Mutating a minibinder against Fusobacteriaceae flavodoxin

The starting design is a 63-residue minibinder with three helices. Its target is a flavodoxin from Fusobacteriaceae, one of a family of small electron carriers. The structures described here are computed, and each effect comes from comparing modelled interfaces, not from measurement.

Target sequence: MNIGVFYGSTTGVTEQVAEKLGSLLDAKVFHAGDIEKISEFDTAILATSTWGIGDIQDDWIGPLEKLKSLNLTGKKIGIVGVGDQEAFSSSFVNGMRDLYVAATEANATIVGSTSTDGYSFDESTAIENGKFIGLVIDESNQSNLTDERIEKWVVNFK

Starting design: DIEAIVRGLPSGEPNPDMIEKAEEALEKLEKYKEEDPERYEKFRKEAIRALEVAEKRLEERLR

A model of the two together, with the target as the first chain:
């Protein structure tokens, strides 16, 4: 399977998650600024943290518009969100929604939804049909679960 | 731009500057209290929560 991982990161946490995914999947890892390269891959993973009150991480602002303009028909996209369920419980991982909308506007198929079991938060826009639209990581409150969550999730891409 | 004030809050990635960023957001939000009271109150509430959580985490690390 030909996989690319695209991330935006401010403090390096989301970058580290993207690099671990790349190692486990033997995938190429790119900064979000290289989003045009997504057309080269059958499957892509898009990774962002959430900033402020539910905003996608800054590196994604320009690339989101580019992503929306692409034609990704027939491609599969997994989404990874990094959030803080305690401090920003009412907008937990909302940045994932922006990736979901952009990928859907580009006609991609979203894959890799996960259970909300094991998280405690008030609201999130990253939920469809009772499940997160992708992989959810919380390094502020649940860092001991990160490796396990990633390792379980990558099975969806093998 | 009131939304720009809160975009600096480190929501998803652990950030040692979270207390400072939350305090800056609270200070900057004050100029919107009369101009946009609905978003002022919403964003102020969220910034206060972020500050309280960050202060709690700092106290826990110092014990």
């Amino acid at each position: 399977m030909n996989i690319g991982v695209f991330y935006g990161s401010t403090t390096g946490v989301t970058e580290q998650v993207a690099e671990k995914l790349g190692s486990l999947l033997d995938a190429k890892v790119f900064h979000a600024g290289d989003i045009e390269k997504i057309s080269e891959f059958d499957t892509a993973i898009l990774a962002t943290s959430t900033w402020g009150i539910g905003d996608i991480q800054d590196d994604w602002i320009g690339p989101l518009e580019k992503l929306k303009s692409l034609n990704l028909t027939g491609k599969k996209i997994g989404i990874v969100g990094v959030g803080d369920q305690e401090a920003f419980s009412s907008s937990f991982v909302n940045g994932m929604r922006d990736l979901y909308v952009a990928a859907t506007e580009a006609n991609a198929t979203i894959v890799g939804s996960t259970s909300t079991d094991g998280y405690s938060f008030d609201e999130s826009t990253a939920i469809e049909n009772g499940k997160f639209i992708g992989l959810v990581i919380d390094e502020s409150n649940q860092s001991n679960l990160t490796d396990e969550r990633i390792e379980k999730w990558v099975v969806n891409f093998k | 731009d009131i939304e720009a004030i809160v975009r600096g809050l480190p929501s998803g990635e652990p950030n040692p500057d979270m207390i400072e960023k939350a305090e800056e957001a609270l200070e900057k939000l004050e100029k919107y209290k009369e101009e946009d009271p609905e978003r002022y109150e919403k964003f102020r509430k969220e910034a206060i929560r972020a500050l309280e959580v960050a202060e709690k985490r700092l106290e826990e690390r110092l014990r």

Residues belong to the binder unless marked as the target's. The loop after helix 1 lies along the binding site, where L9, S11 and G12 form backbone hydrogen bonds with target G52, D84 and T50, respectively. E13 hydrogen-bonds to target T11, T14 and S49. Two nonpolar patches flank these bonds: V6, F43 and E46 surround target I53, while L9, M18 and A50 cover target F88. Salt bridges join R7 to target D55, R49 to target D122, K56 to target E86, and R57 to target D84 and E86. This design is the first baseline, the running best against which each trial is compared.

1. K56R replaces the helix 3 lysine that pairs with target E86. The change is predicted to stabilize binding. R56 keeps the salt bridge, and its broad guanidinium group may engage the carboxylate better than a lysine amine does. K56R enters the baseline.

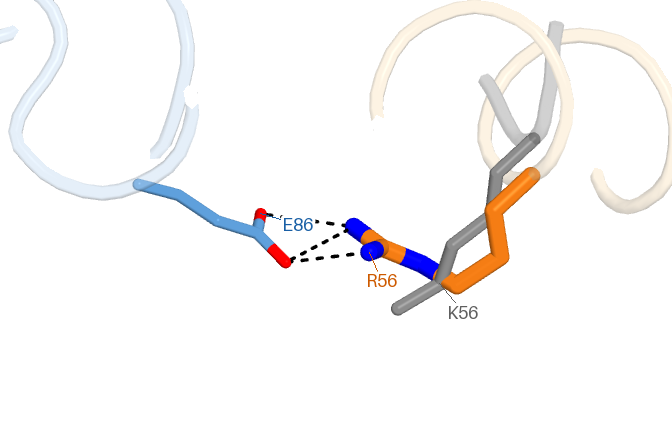
K56R beside target E86, with the old side chain in gray, the new one in orange and the target residue in blue. These views use one predicted model apiece and draw its polar contacts as dashes; the text counts only contacts that most of the models share.

2. P10T+S11R alters two loop residues. In the baseline, P10 grazes target W51 and F88, and S11 rests against target W51. Under these mutations, predicted affinity moves sharply downward. The variant has no reliable modelled placement, so its contacts are uncertain. Losing proline's rigidity or adding a long, charged side chain could disrupt the loop. The baseline stays.

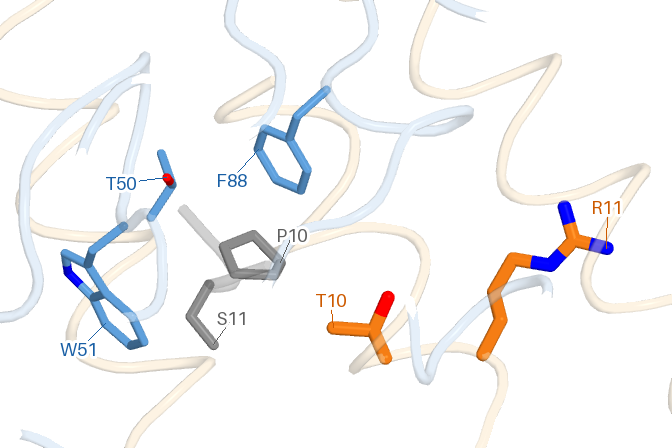
P10T+S11R laid onto the earlier design's pose, with target T50, W51 and F88.

3. A47V enlarges a helix 3 residue that has no consistent contact with the target. For this variant, predicted affinity improves greatly. V47 makes no lasting contact either, and E13 loses some of its own, so the contacts do not explain the gain. Better packing within the binder is one possibility. A47V is carried forward.

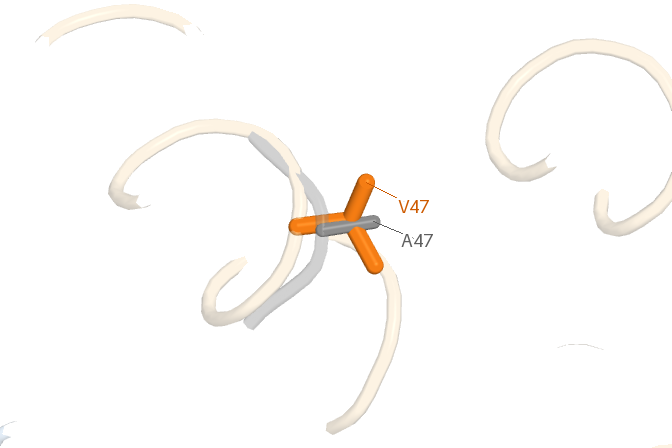
A47V, with no target residue near enough to draw.

4. S11Q lengthens a serine that now hydrogen-bonds to the backbone of target T50, W51 and G52 and lies against target W51 and F88. The predicted verdict is neutral. Q11 reaches the backbone of target D84, S91 and V93, but G12 loses its bond to target T50. The new interactions may simply offset those displaced, and the baseline keeps serine.

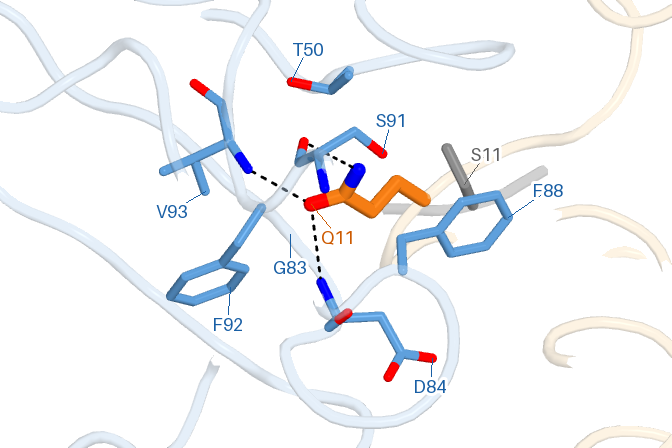
S11Q among target T50, G83, D84, F88, S91, F92 and V93.

5. R7E+E13T changes an arginine paired with target D55 and D58 and a glutamate bonded to target T11 and S49. Under this pair, modelled affinity drops steeply. E7 puts negative charge beside target D55. T13 retains a bond to target T11 but not to target S49, and G12 loses its backbone bond. Charge repulsion and shorter reach are both plausible causes, and neither mutation is kept.

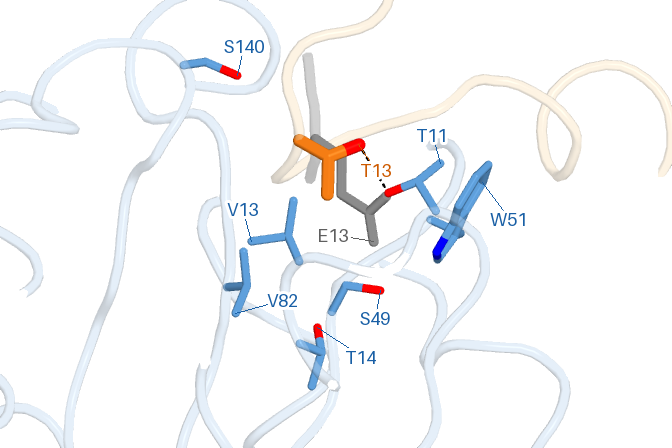
E13T with target T11, V13, T14, S49 and S140 among its surroundings.

6. M18Q puts an amide in place of the helix 2 methionine that lies against target F88. For this variant, predicted affinity declines greatly. Q18 only brushes the ring, and although E13 gains hydrogen bonds, S11 loses one. The aromatic surface probably needs a nonpolar partner, since glutamine is costly to remove from water. The baseline is unchanged.

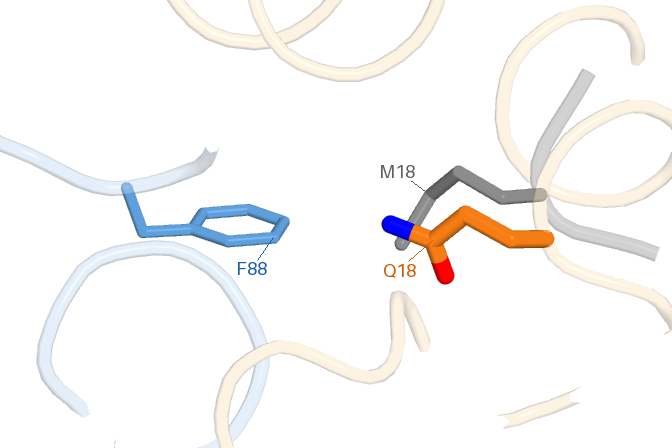
M18Q next to target F88.

7. P10V replaces the loop proline resting on target W51. The change is computed to be strongly destabilizing for binding. V10 still meets the tryptophan, but neighboring S11 rearranges its bonds and loses contact with that ring. Proline restricts backbone rotation, so its value here probably lies in shaping the loop. The mutation is dropped.

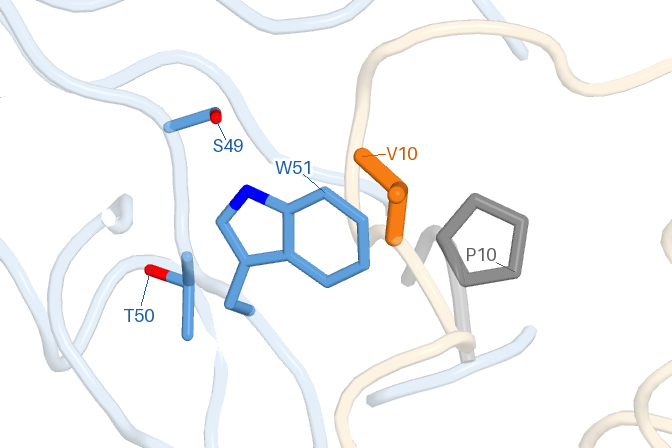
P10V with target S49, T50 and W51.

8. S11A+R49K removes the hydroxyl that bonds to the backbone of target T50, W51 and G52, and replaces an arginine linked to target D122 and the backbone of target E86. Under these mutations, predicted affinity hardly moves. A11 bonds through its own backbone to target T50 and D84, while K49 keeps the salt bridge and bonds to target S89. The hydroxyl appears dispensable in this combination, but the baseline stands.

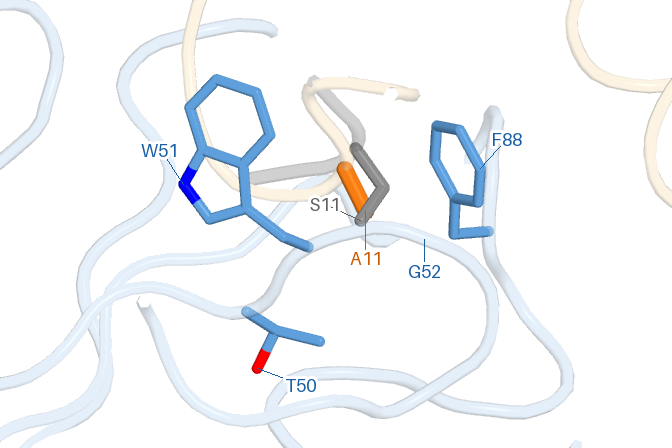
S11A with target T50, W51, G52 and F88.

9. S11A+M18L pairs the same serine replacement with a change to the methionine on target F88. For this variant, predicted affinity improves. A11 fits against target T50, W51 and F88 and forms a backbone bond with target D84. L18 stays on target F88, and A50 gains contact with target A87. Unlike glutamine, leucine preserves a nonpolar surface, which may suit the ring, although neither mutation is tested alone. Both join the baseline.

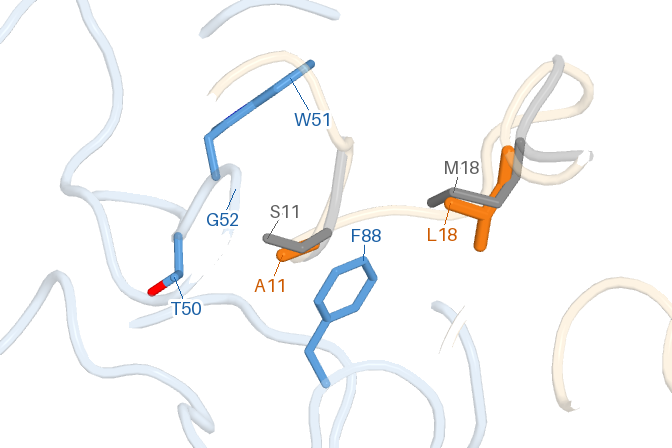
S11A+M18L with target T50, W51, G52 and F88.

10. K42R+R49K exchanges basic residues in helix 3. K42 has no regular target partner, and R49 bonds to the backbone of target E86. The computed effect on binding is neutral. R42 also finds no lasting partner, and K49 bonds to target S89 instead. With charge preserved, this looks like an even trade, and the pair is not adopted.

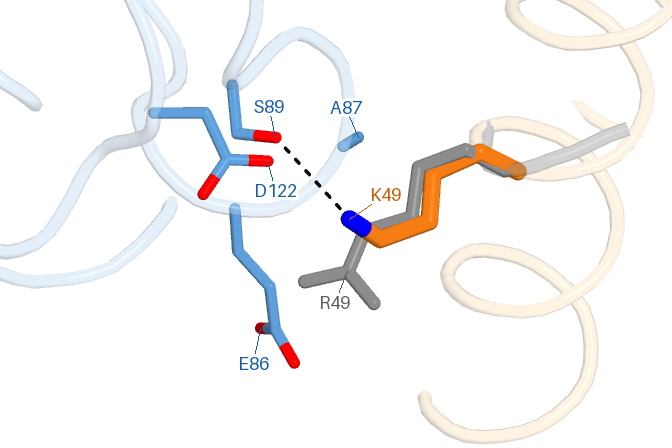
R49K near target E86, A87, S89 and D122.

11. I5A+N15D+K28E+R49K changes three residues without persistent target contacts, along with the arginine bonded to the backbone of target E86. Under this set, predicted affinity moves upward. A5, D15 and E28 gain no steady partners, and K49 only skims target E86, A87 and S89. A11 gains a backbone bond to target T50, while E3 comes near the like charge of target D55. The loop may sit better, but no single mutation can be credited. All four are carried forward.

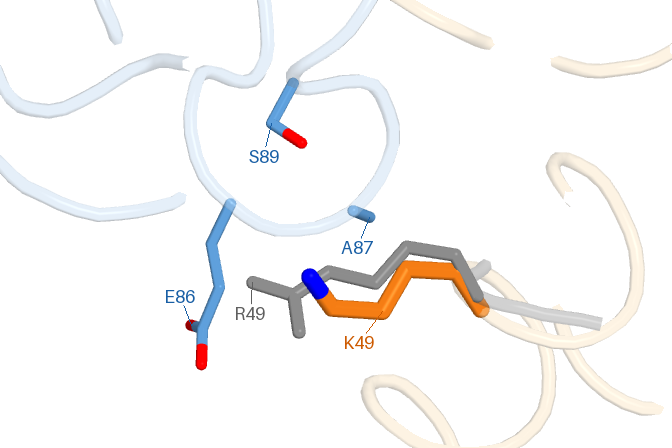
R49K near target E86, A87 and S89.

12. E46I replaces a helix 3 glutamate lying against target I53 and S90. For this variant, expected affinity holds steady. I46 touches only target I53. Elsewhere, target D55 loses both its salt bridge to R7 and its unfavorable closeness to E3. Glutamate's methylene groups may already provide enough nonpolar contact. The baseline retains E46.

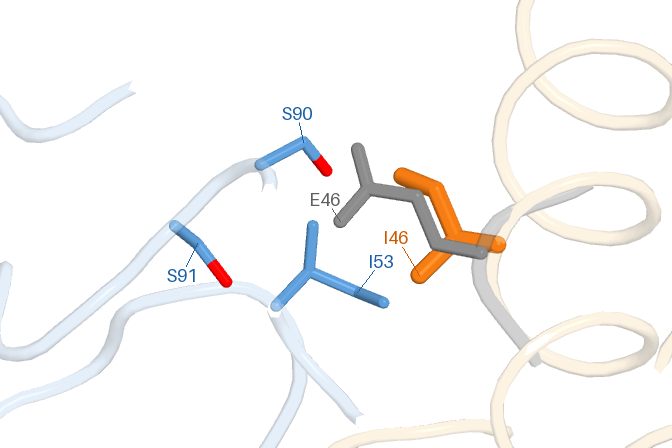
E46I with target I53, S90 and S91.

13. G12S+P14K changes the glycine bonded to the backbone of target T50 and the proline resting on target E139 and S140. The pair is predicted to destabilize binding. S12 keeps the backbone bond and adds contacts with target S49, V82 and G83, while K14 engages target S140. However, A11 loses its bond to target T50. Crowding at position 12 or greater flexibility at position 14 may outweigh the added contacts. Neither mutation is kept.

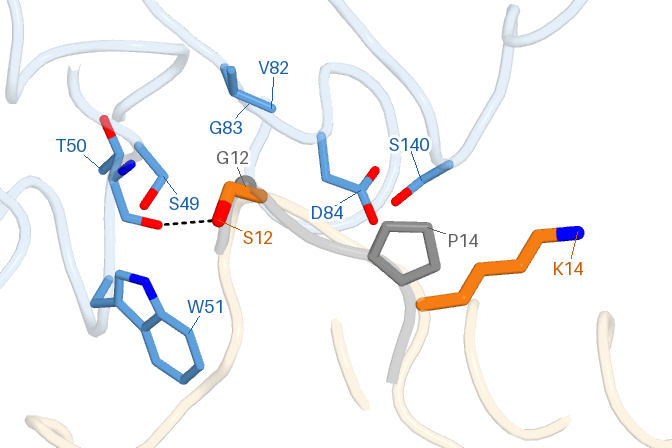
G12S+P14K with nearby target residues including S49, T50, V82, G83 and S140.

14. A11S+P14K+E46R+E52K alters both the loop and helix 3. A11 bonds to target T50 and D84, P14 meets target E139 and S140, E46 meets target I53 and S90, and E52 has no steady partner. Under these mutations, modelled affinity moves downward. K14 gains a salt bridge to target E139 and R46 keeps the old packing, but S11 lacks the bond to target D84 and G12 loses its bond to target T50. Added positive charge apparently cannot make up for a disturbed loop. The baseline stays.

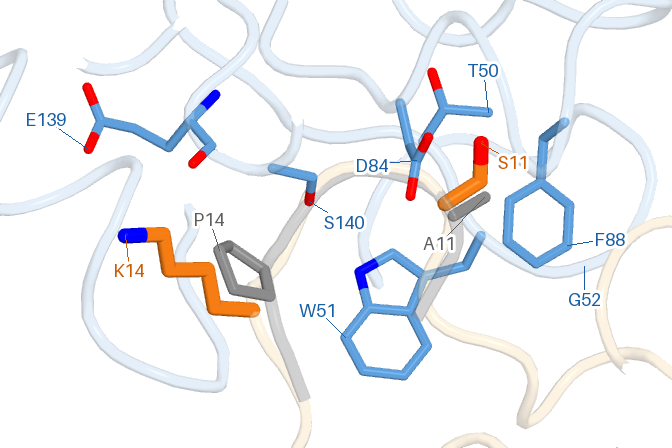
A11S+P14K with target T50, W51, G52, D84, F88, E139 and S140.

15. V6F+A11N+P14D+R56K changes the same two loop positions, the valine against target I53 and the arginine paired with target E86. For this variant, predicted affinity declines sharply. F6 keeps its contact and N11 finds bonds to target G52 and S91, but D14 and K56 scarcely reach the target, and G12 loses its backbone bond. Reversing trial 1 probably contributes, as may the loss of proline, though the effects cannot be separated. The set is discarded.

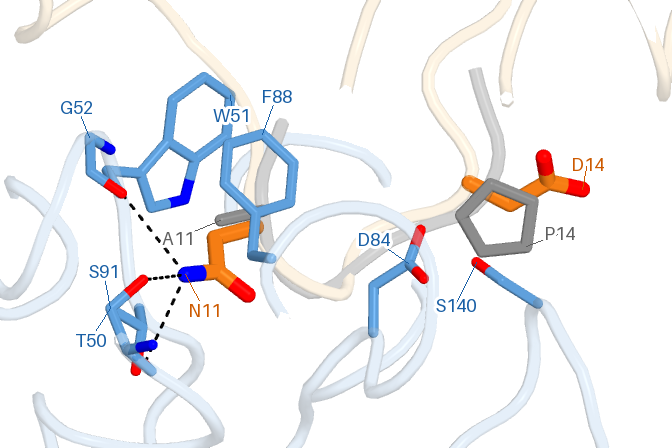
A11N+P14D with target T50, W51, G52, D84, F88, S91 and S140.

16. R57L replaces the helix 3 arginine that bridges target D84 and E86 and hydrogen-bonds to target N141. The predicted verdict is strongly destabilizing. L57 holds no consistent target contact. Leucine offers neither charge nor side-chain hydrogen bonds to this acidic patch, which probably explains the loss. R57 remains in the baseline.

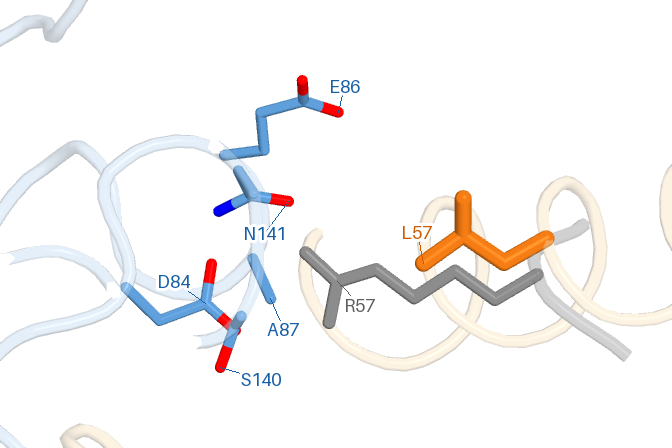
R57L with target D84, E86, A87, S140 and N141.

17. A11L+G12L+E13M+A50L introduces four large nonpolar residues. A11 and G12 bond to the target backbone, E13 bonds to target T11, T14 and S49, and A50 sits against target A87 and F88. Under these mutations, predicted affinity falls far below the baseline. The binder shifts: L50 still meets target F88, but the three loop residues make glancing contact at most, and R7 and L9 lose their polar links. The bulkier loop probably no longer fits, and methionine cannot replace glutamate's hydrogen bonds. The set is not adopted.

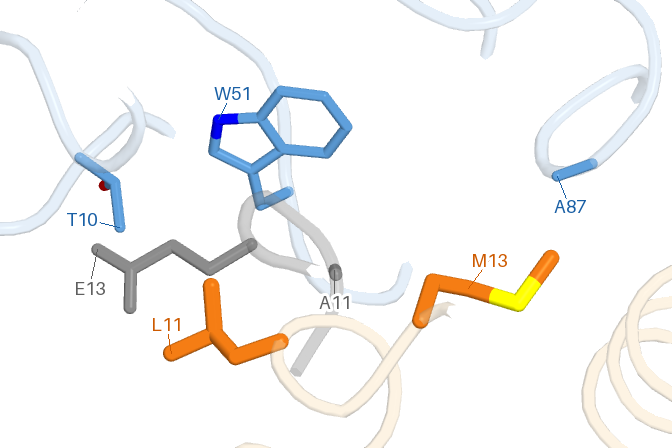
A11L+E13M with target T10, W51 and A87, the old binder laid onto the new pose.

The best design is the baseline from trial 11, which carries I5A+S11A+N15D+M18L+K28E+A47V+R49K+K56R. Its interface is modelled with confidence, and it is predicted to bind far better than the starting design.

Final design: DIEAAVRGLPAGEPDPDLIEKAEEALEELEKYKEEDPERYEKFRKEVIKALEVAERRLEERLR

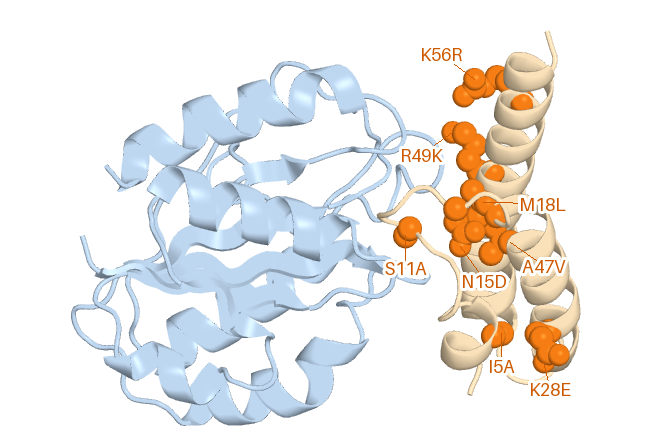
The final complex, with the target in pale blue, the binder in pale orange and side chains that differ from the start as orange spheres.

Against this target, the predictions favor a closely fitted loop whose backbone, at L9, A11 and G12, pairs with target G52, D84 and T50. They favor proline at position 10, against target W51. Position 11 accommodates alanine, serine or glutamine. Keeping G12, P14 and the hydrogen-bonding carboxylate of E13 also looks preferable, although these are changed only in combinations.

Around the loop, the predictions favor nonpolar cover for target F88, with leucine or methionine at position 18. V6, F43 and E46 cover target I53, with no gain from isoleucine at 46. Valine is favored over alanine at 47 despite making no steady target contact. Arginines at 56 and 57 suit the acidic patch at target D84 and E86, and R7 probably suits target D55. The changes to avoid are a polar residue at 18, a nonpolar one at 57, probably an acid at 7, and loop mutations that add bulk or charge at the expense of backbone pairing.